# Shaping a Nanobody Against an Archaeal Ribosomal Subunit Interface Protein

How does a binder grip a surface where glycines and charged side chains lie among scattered hydrophobic ones? Glycine offers little but backbone, and charged groups are already well served by water. This is the problem posed by a patch of loops, helices and strands on an archaeal ribosomal subunit interface protein, the target of the nanobody examined here. All structures and changes in binding come from a computational model, and none has been measured.

Target sequence: MAETIKLGGNIELIGFSELDGGSMIILKKIVGSYARKFSDSLKDFENLVLELTGQGNELEINAKLIVGGKETPANAKDKNLFVALDTTLKKLEKEIK

Starting nanobody: EVQLVESGGGLVKPGGSLRLSCAASGFTFSLFGMAWFRQAPGKEREFVSAIRNKGRTHYADSVKGRFTISRDNAKNSLYLQMNSLRAEDTAVYYCARRGPGYLPFTVESIDYWGQGTLVTVSS

A model of the two together, with the target as the first chain:
Amino acid sequence: MAETIKLGGNIELIGFSELDGGSMIILKKIVGSYARKFSDSLKDFENLVLELTGQGNELEINAKLIVGGKETPANAKDKNLFVALDTTLKKLEKEIK
Amino acid sequence: EVQLVESGGGLVKPGGSLRLSCAASGFTFSLFGMAWFRQAPGKEREFVSAIRNKGRTHYADSVKGRFTISRDNAKNSLYLQMNSLRAEDTAVYYCARRGPGYLPFTVESIDYWGQGTLVTVSS
């Protein structure tokens, strides 16, 4: 079972515990920016849950955005975590418009 | 500006030992995973050993039990202790930093390389 890290602002990270500190700093900036957008634009924003899976040159971010009890999923794959993350979060933005 | 400067290479007989050092500057060394790669003449650059920022180590099968990677975050330095050296260990050894957003230690995941230090194992 992957470890869960809670960042505050209703953000949960699953499977990110092995990232280097430099990557975690960047991750927090990206996720925080999107969470702030969701919180500002969505009255019933509850949670943003992100799971990192995969290995080698194929990393996958699986996301759930929870608003008023309703889940919106998105995912993306890439060799680089931040590319997969950005793609996933952009898909979530499109899904909730 | 990120810089990685290797030292400690040289000529050694089979069965001998060498200790490689890598001096790092231009970044917060303690936040990054670091690795040694090597390249023998006519061959592709290959993984030797890695150490994560929290200290967990990884080794290629060909060097397990003979090589030891370590780091000293206070000195911004990465080390490779090489024991029981063999002719097939002859290569240029490179200090490498794993780039942000990557999990594996592969040539593709490295964002900065040192200039390399030559290790020659010969009778």

Residues are numbered sequentially along each chain, not by an antibody scheme. Each design is compared with the working design, the best found up to that point.

In the starting model, the binder's CDR1 hydrogen-bonds through its backbone to target Asp20, Gly21 and Gly22. CDR2 sets Arg52 and Arg56 against target Glu18. In CDR3, residues 100 to 104 lie across the target, flanked by salt bridges from binder Arg98 to target Asp20 and from binder Glu108 to target Lys79.

## The CDR3 backbone and the acidic loop

The first design carries Gly101→Ala, and relative to the starting nanobody its predicted binding deteriorates sharply. The backbone of binder Gly101 hydrogen-bonds to target Ser23 and to the backbone of target Leu81. With alanine, the model cannot place the nanobody reliably. So close an approach may leave little room for a methyl group, or may require backbone angles that favor glycine.

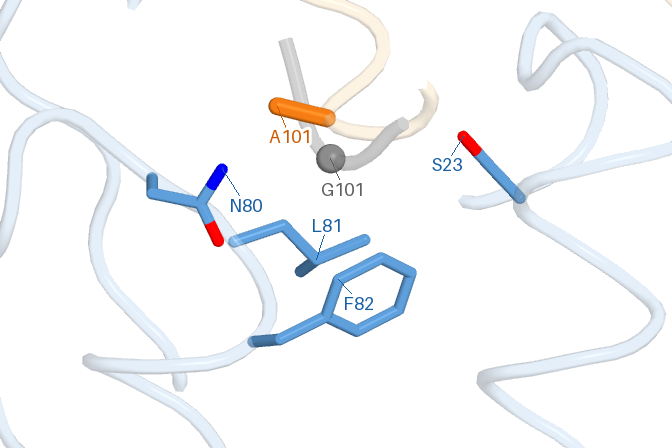
Gly101→Ala laid onto the earlier design's pose, with the old residue in gray, the new side chain in orange, and target Ser23, Asn80, Leu81 and Phe82 in blue. Each close-up shows one of several predicted models, with close polar atoms joined by dashes; a bond that most other predictions lack is treated as absent in the text.

According to the model, binding moves downward after Arg52→Leu. Binder Arg52 forms a salt bridge with target Glu18, whereas the shorter, uncharged leucine hardly reaches that residue. Loss of the charge pair is the likely cost, and arginine stays.

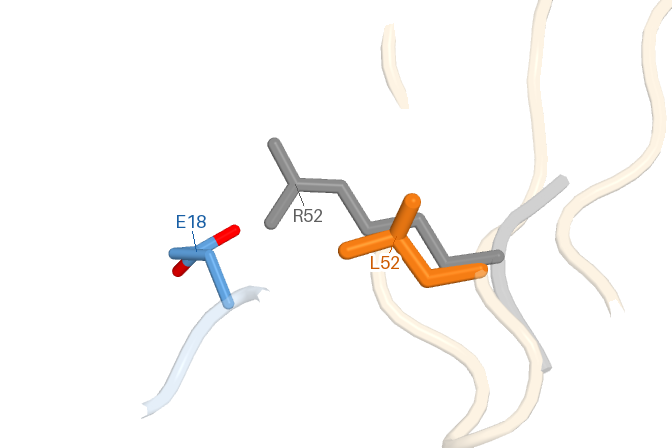
Arg52→Leu in the binder, beside target Glu18.

Phe32→His, in CDR1, is predicted neither to help nor to hurt binding. The binder's phenylalanine only grazes target Asp20 and Gly22, and histidine grazes Asp20 alone. Exchanging one ring for another at this margin appears to matter little, and the mutation is not kept.

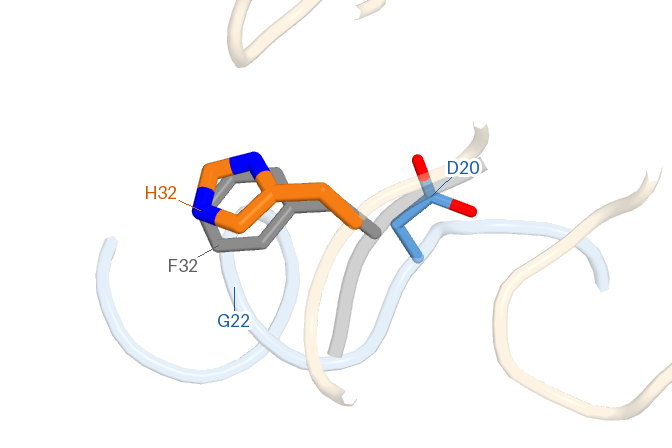
Phe32→His, with target Asp20 and Gly22.

With Phe32→Thr at the same position, predicted binding improves. Threonine, like histidine, merely brushes target Asp20, so the contacts do not explain the gain. A small, β-branched residue may support the neighboring CDR1 backbone better than either ring, but this is conjecture. The Thr32 variant becomes the working design.

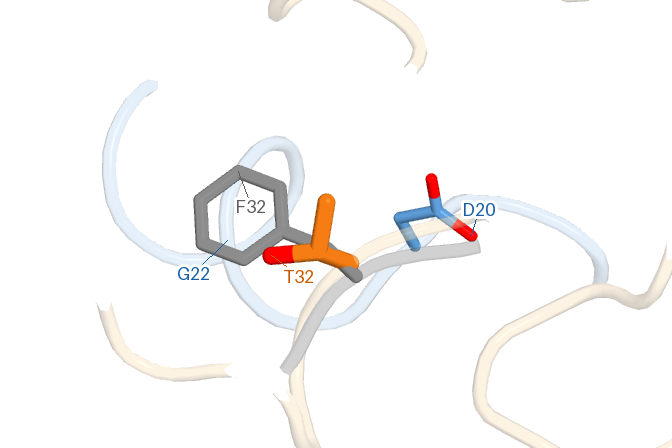
Phe32→Thr, with target Asp20 and Gly22.

After Pro100→Ser, modelled binding drops steeply. Binder Pro100 makes a backbone hydrogen bond to target Asn80, while the serine variant yields no trustworthy bound arrangement. Serine has the same carbonyl to offer, so the difference probably lies in the proline ring, which restricts the backbone and may hold the loop in shape. Proline is retained.

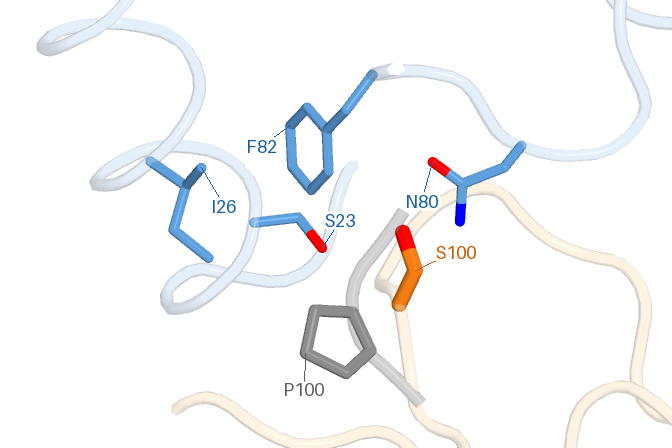
Pro100→Ser laid onto the earlier design's pose, with target Ser23, Ile26, Asn80 and Phe82.

## The leucine patch and its neighboring loop

The mutation Leu103→Ile has no appreciable effect on computed binding. Binder Leu103 rests against target Leu59, and isoleucine touches both Leu59 and Leu19 of the target. The two isomers supply the same hydrophobic bulk, which may count for more than the added contact. The working design keeps leucine.

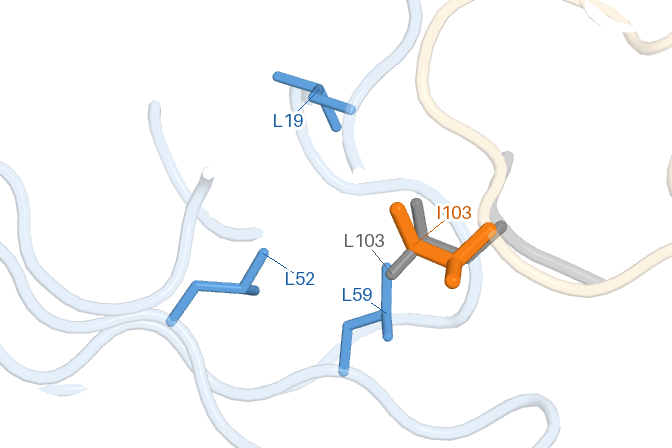
Leu103→Ile among target Leu19, Leu52 and Leu59.

For Pro104→Thr, predicted binding improves over the working design. Both residues lie against target Gly56, but with threonine in place the adjacent binder Leu103 also reaches target Leu19. Releasing the proline's constraint plausibly lets the loop settle more fully onto the hydrophobic patch. Thr104 is carried forward with Thr32.

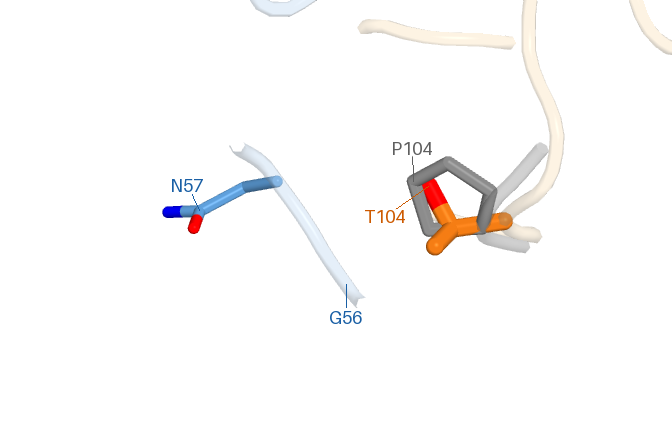
Pro104→Thr, next to target Gly56 and Asn57.

In the model, Leu103→Val moves binding downward. Binder Leu103 now contacts target Glu18, Leu19 and Leu59, and valine preserves only the Leu59 contact. Because isoleucine, also β-branched, is tolerated in the earlier design, the loss more likely reflects valine's smaller size than its branching. Leucine again stays.

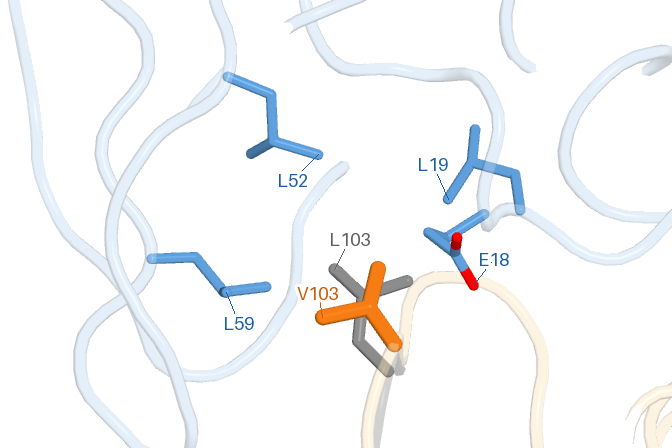
Leu103→Val, with target Glu18, Leu19, Leu52 and Leu59.

## Around target Asn80 and Asp20

Tyr102→Gly is predicted to hurt binding severely. Binder Tyr102 lies against target Lys79 and Asn80, and without its side chain the model finds no dependable placement for the nanobody. Glycine both removes a broad packing surface and loosens the backbone, and this design cannot separate the two effects. It is set aside.

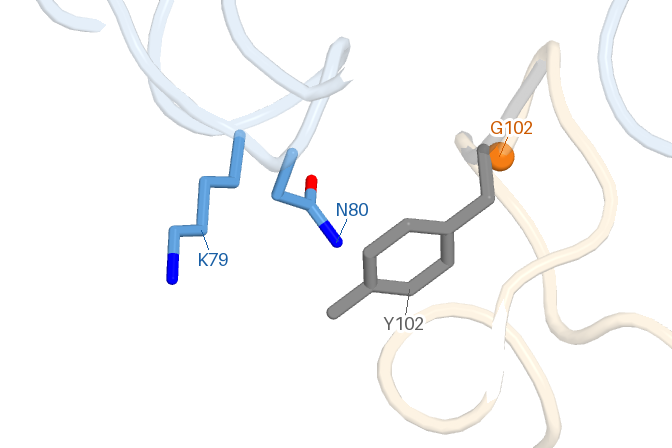
Tyr102→Gly, with target Lys79 and Asn80.

When Gly101→Ala is tried again, now alongside Thr32 and Thr104, predicted binding deteriorates greatly. This time there is a structure to inspect. Binder Ala101 keeps the backbone bond to target Leu81 and touches target Phe82, but gives up its bond to target Ser23. Binder Pro100 shifts its hydrogen bond from target Asn80 to Ser23 and leans against that serine, while binder Tyr102 also loses Asn80. Elsewhere, binder Asn53 gains a backbone bond to target Asp20.

The methyl group seems to push the loop out of register, and the new contacts apparently fail to compensate. Glycine remains.

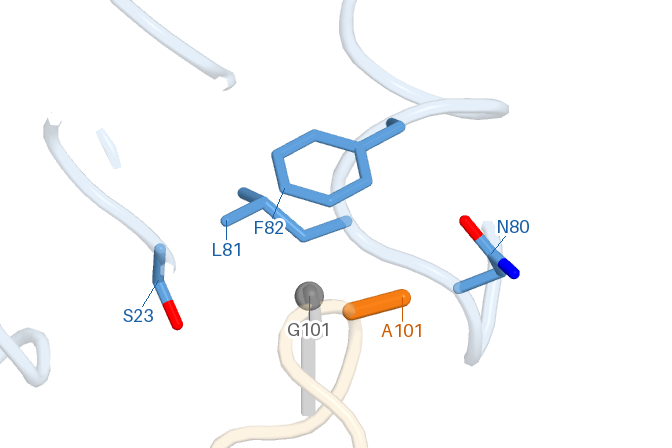
Gly101→Ala, with target Ser23, Asn80, Leu81 and Phe82.

Computed binding moves upward after Asn53→Asp in CDR2. Both side chains sit against target Asp20 and hydrogen-bond to the backbone of target Gly21. Aspartate also brings a negative charge close to Asp20, ordinarily a penalty, so the contacts alone do not account for the result. One possibility is that Gly21 begins a helix, where exposed backbone NH groups often favor a carboxylate. Asp53 joins the working design.

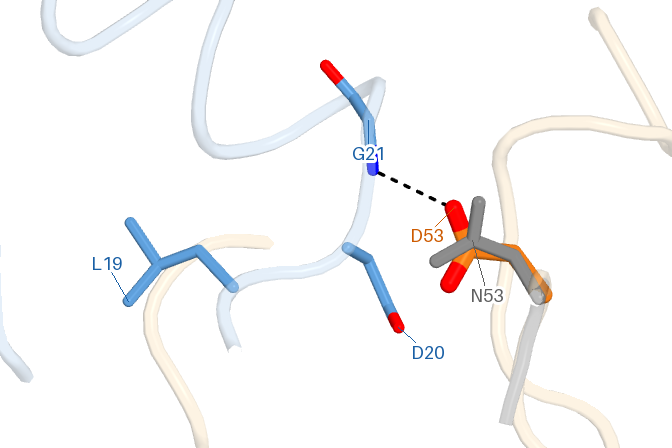
Asn53→Asp, beside target Leu19, Asp20 and Gly21.

Arg98→Gln neither helps nor hurts predicted binding to any clear degree. Binder Arg98 forms a salt bridge with target Asp20, and glutamine makes no lasting contact with the target. The attraction within a salt bridge can be largely offset by the cost of taking water away from its charges, which may be the case here. The working design retains arginine.

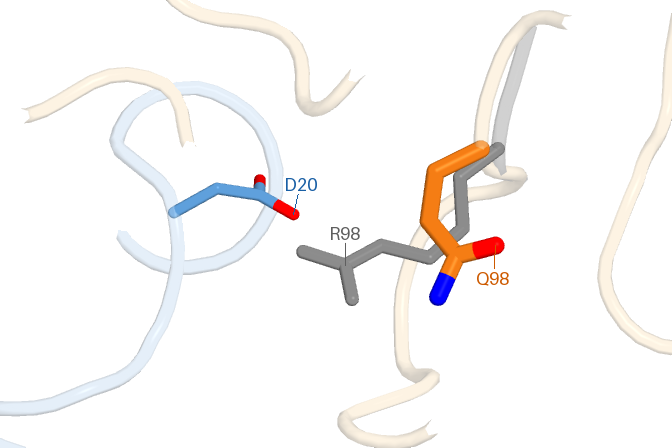
Arg98→Gln, with target Asp20.

With Tyr102→Leu, modelled binding deteriorates sharply. Leucine still touches target Asn80 but no longer target Lys79, and the salt bridge from binder Glu108 to that lysine also disappears. The tyrosine ring may therefore support the lysine side chain and position its charge. Hydrophobic character alone seems insufficient, and the mutation is dropped.

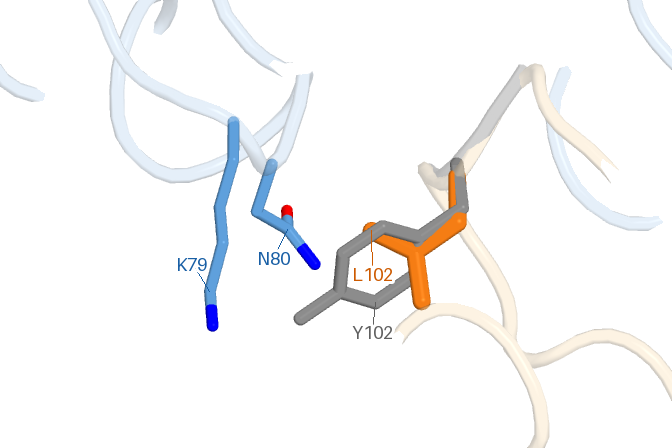
Tyr102→Leu, with target Lys79 and Asn80.

After Tyr102→Gln, the model puts binding far below that of the working design. Glutamine leaves target Lys79 and Asn80 and hydrogen-bonds to the backbone of target Gly56. Binder Pro100 and Gly101 lose their respective bonds to target Asn80 and Leu81, and binder Leu103 comes away from target Leu59. New contacts, from binder Leu31 to target Gly22 and from binder Arg52 and Arg98 to target Glu18, suggest a shifted pose.

Glycine, leucine and glutamine all fall well short at this position, which points to a need for tyrosine's large, flat side chain. Tyrosine is kept.

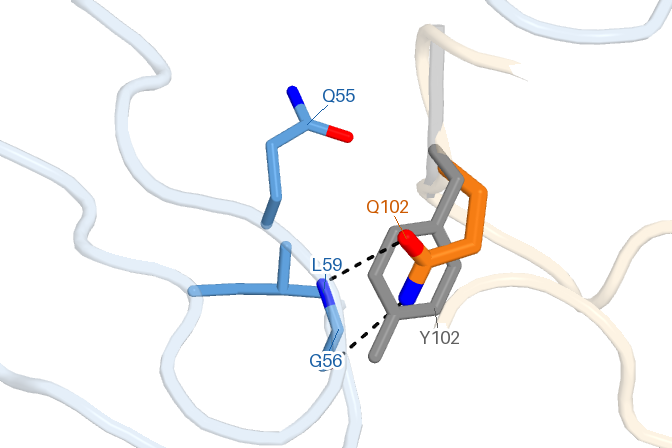
Tyr102→Gln, with the old binder laid onto the new pose near target Gln55, Gly56 and Leu59.

## Contacts with the target's glycines

Leu31→Asn is computed to bring neither benefit nor harm to binding. Either binder residue rests on target Gly21 and makes a backbone-to-backbone hydrogen bond with target Gly22. Asparagine adds packing against Gly22, and binder Glu108 gains packing against target Lys79. That a polar side chain can replace a hydrophobic one suggests that the backbone does much of the work here. Leucine is left in place.

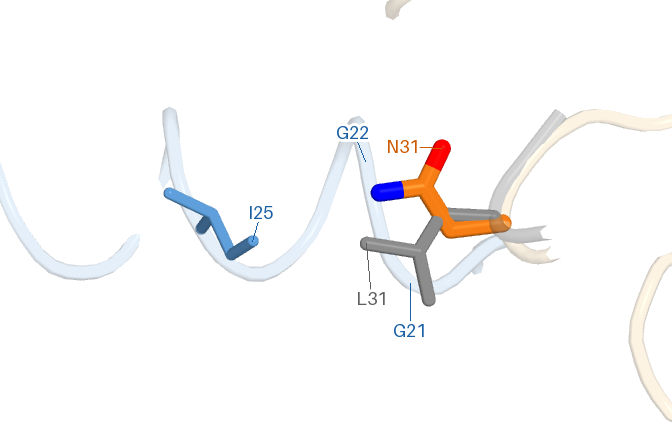
Leu31→Asn, with target Gly21, Gly22 and Ile25.

For Thr104→Ile, predicted binding persists essentially unchanged. Isoleucine keeps the contact with target Gly56 and extends to target Asn57, and binder Glu108 again gains packing against target Lys79. Threonine's hydroxyl thus appears dispensable, consistent with the earlier gain arising from the removal of proline or from a β-branched shape. Threonine stays.

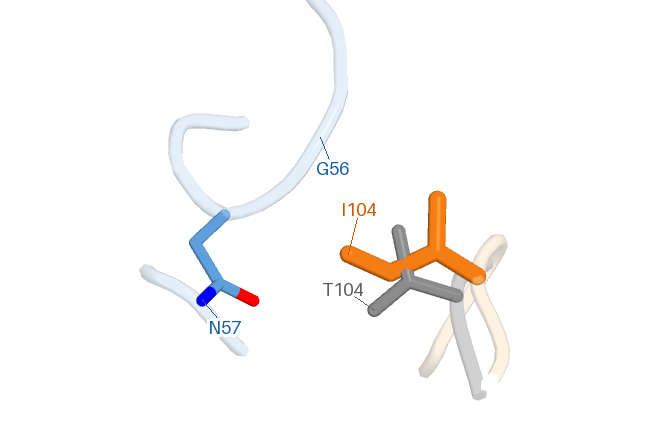
Thr104→Ile, next to target Gly56 and Asn57.

## The interface as a whole

The best design overall is Phe32→Thr + Asn53→Asp + Pro104→Thr. It is predicted to bind far better than the starting nanobody, and its interface is modelled with confidence.

Final sequence: EVQLVESGGGLVKPGGSLRLSCAASGFTFSLTGMAWFRQAPGKEREFVSAIRDKGRTHYADSVKGRFTISRDNAKNSLYLQMNSLRAEDTAVYYCARRGPGYLTFTVESIDYWGQGTLVTVSS

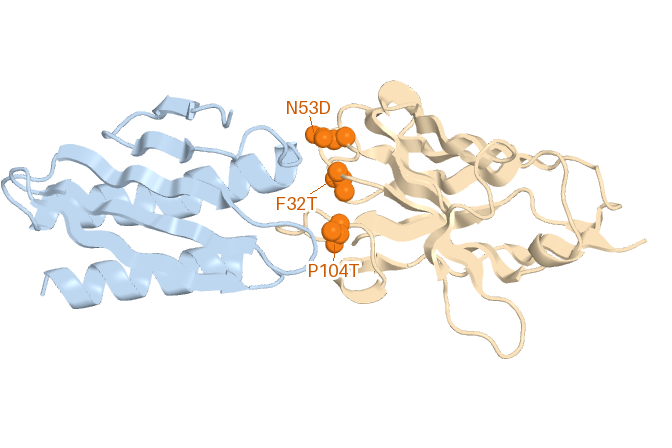
The whole final complex, with the target in pale blue, the binder in pale orange, and the side chains changed by Phe32→Thr + Asn53→Asp + Pro104→Thr as orange spheres.

Against this target, the predictions favor an interface carried by binder residues 100 to 103. Proline at 100 and glycine at 101 present the backbone to target Ser23, Asn80 and Leu81. Binder position 102 calls for tyrosine against target Lys79 and Asn80, and position 103 for a hydrophobic side chain the size of leucine or isoleucine against target Leu19 and Leu59.

Around this core, the model prefers threonine or isoleucine to proline at binder position 104, threonine to either ring tried at 32, and aspartate to asparagine at 53, where the side chain meets the backbone of target Gly21. Binder positions 31 and 98 each tolerate the neutral amide tested.

The changes the predictions most disfavor in the binder are adding even a methyl group at 101, trading the proline at 100 for serine, and removing the aromatic ring at 102. Shortening Leu103 to valine or replacing Arg52 with leucine carries a smaller but clear predicted cost.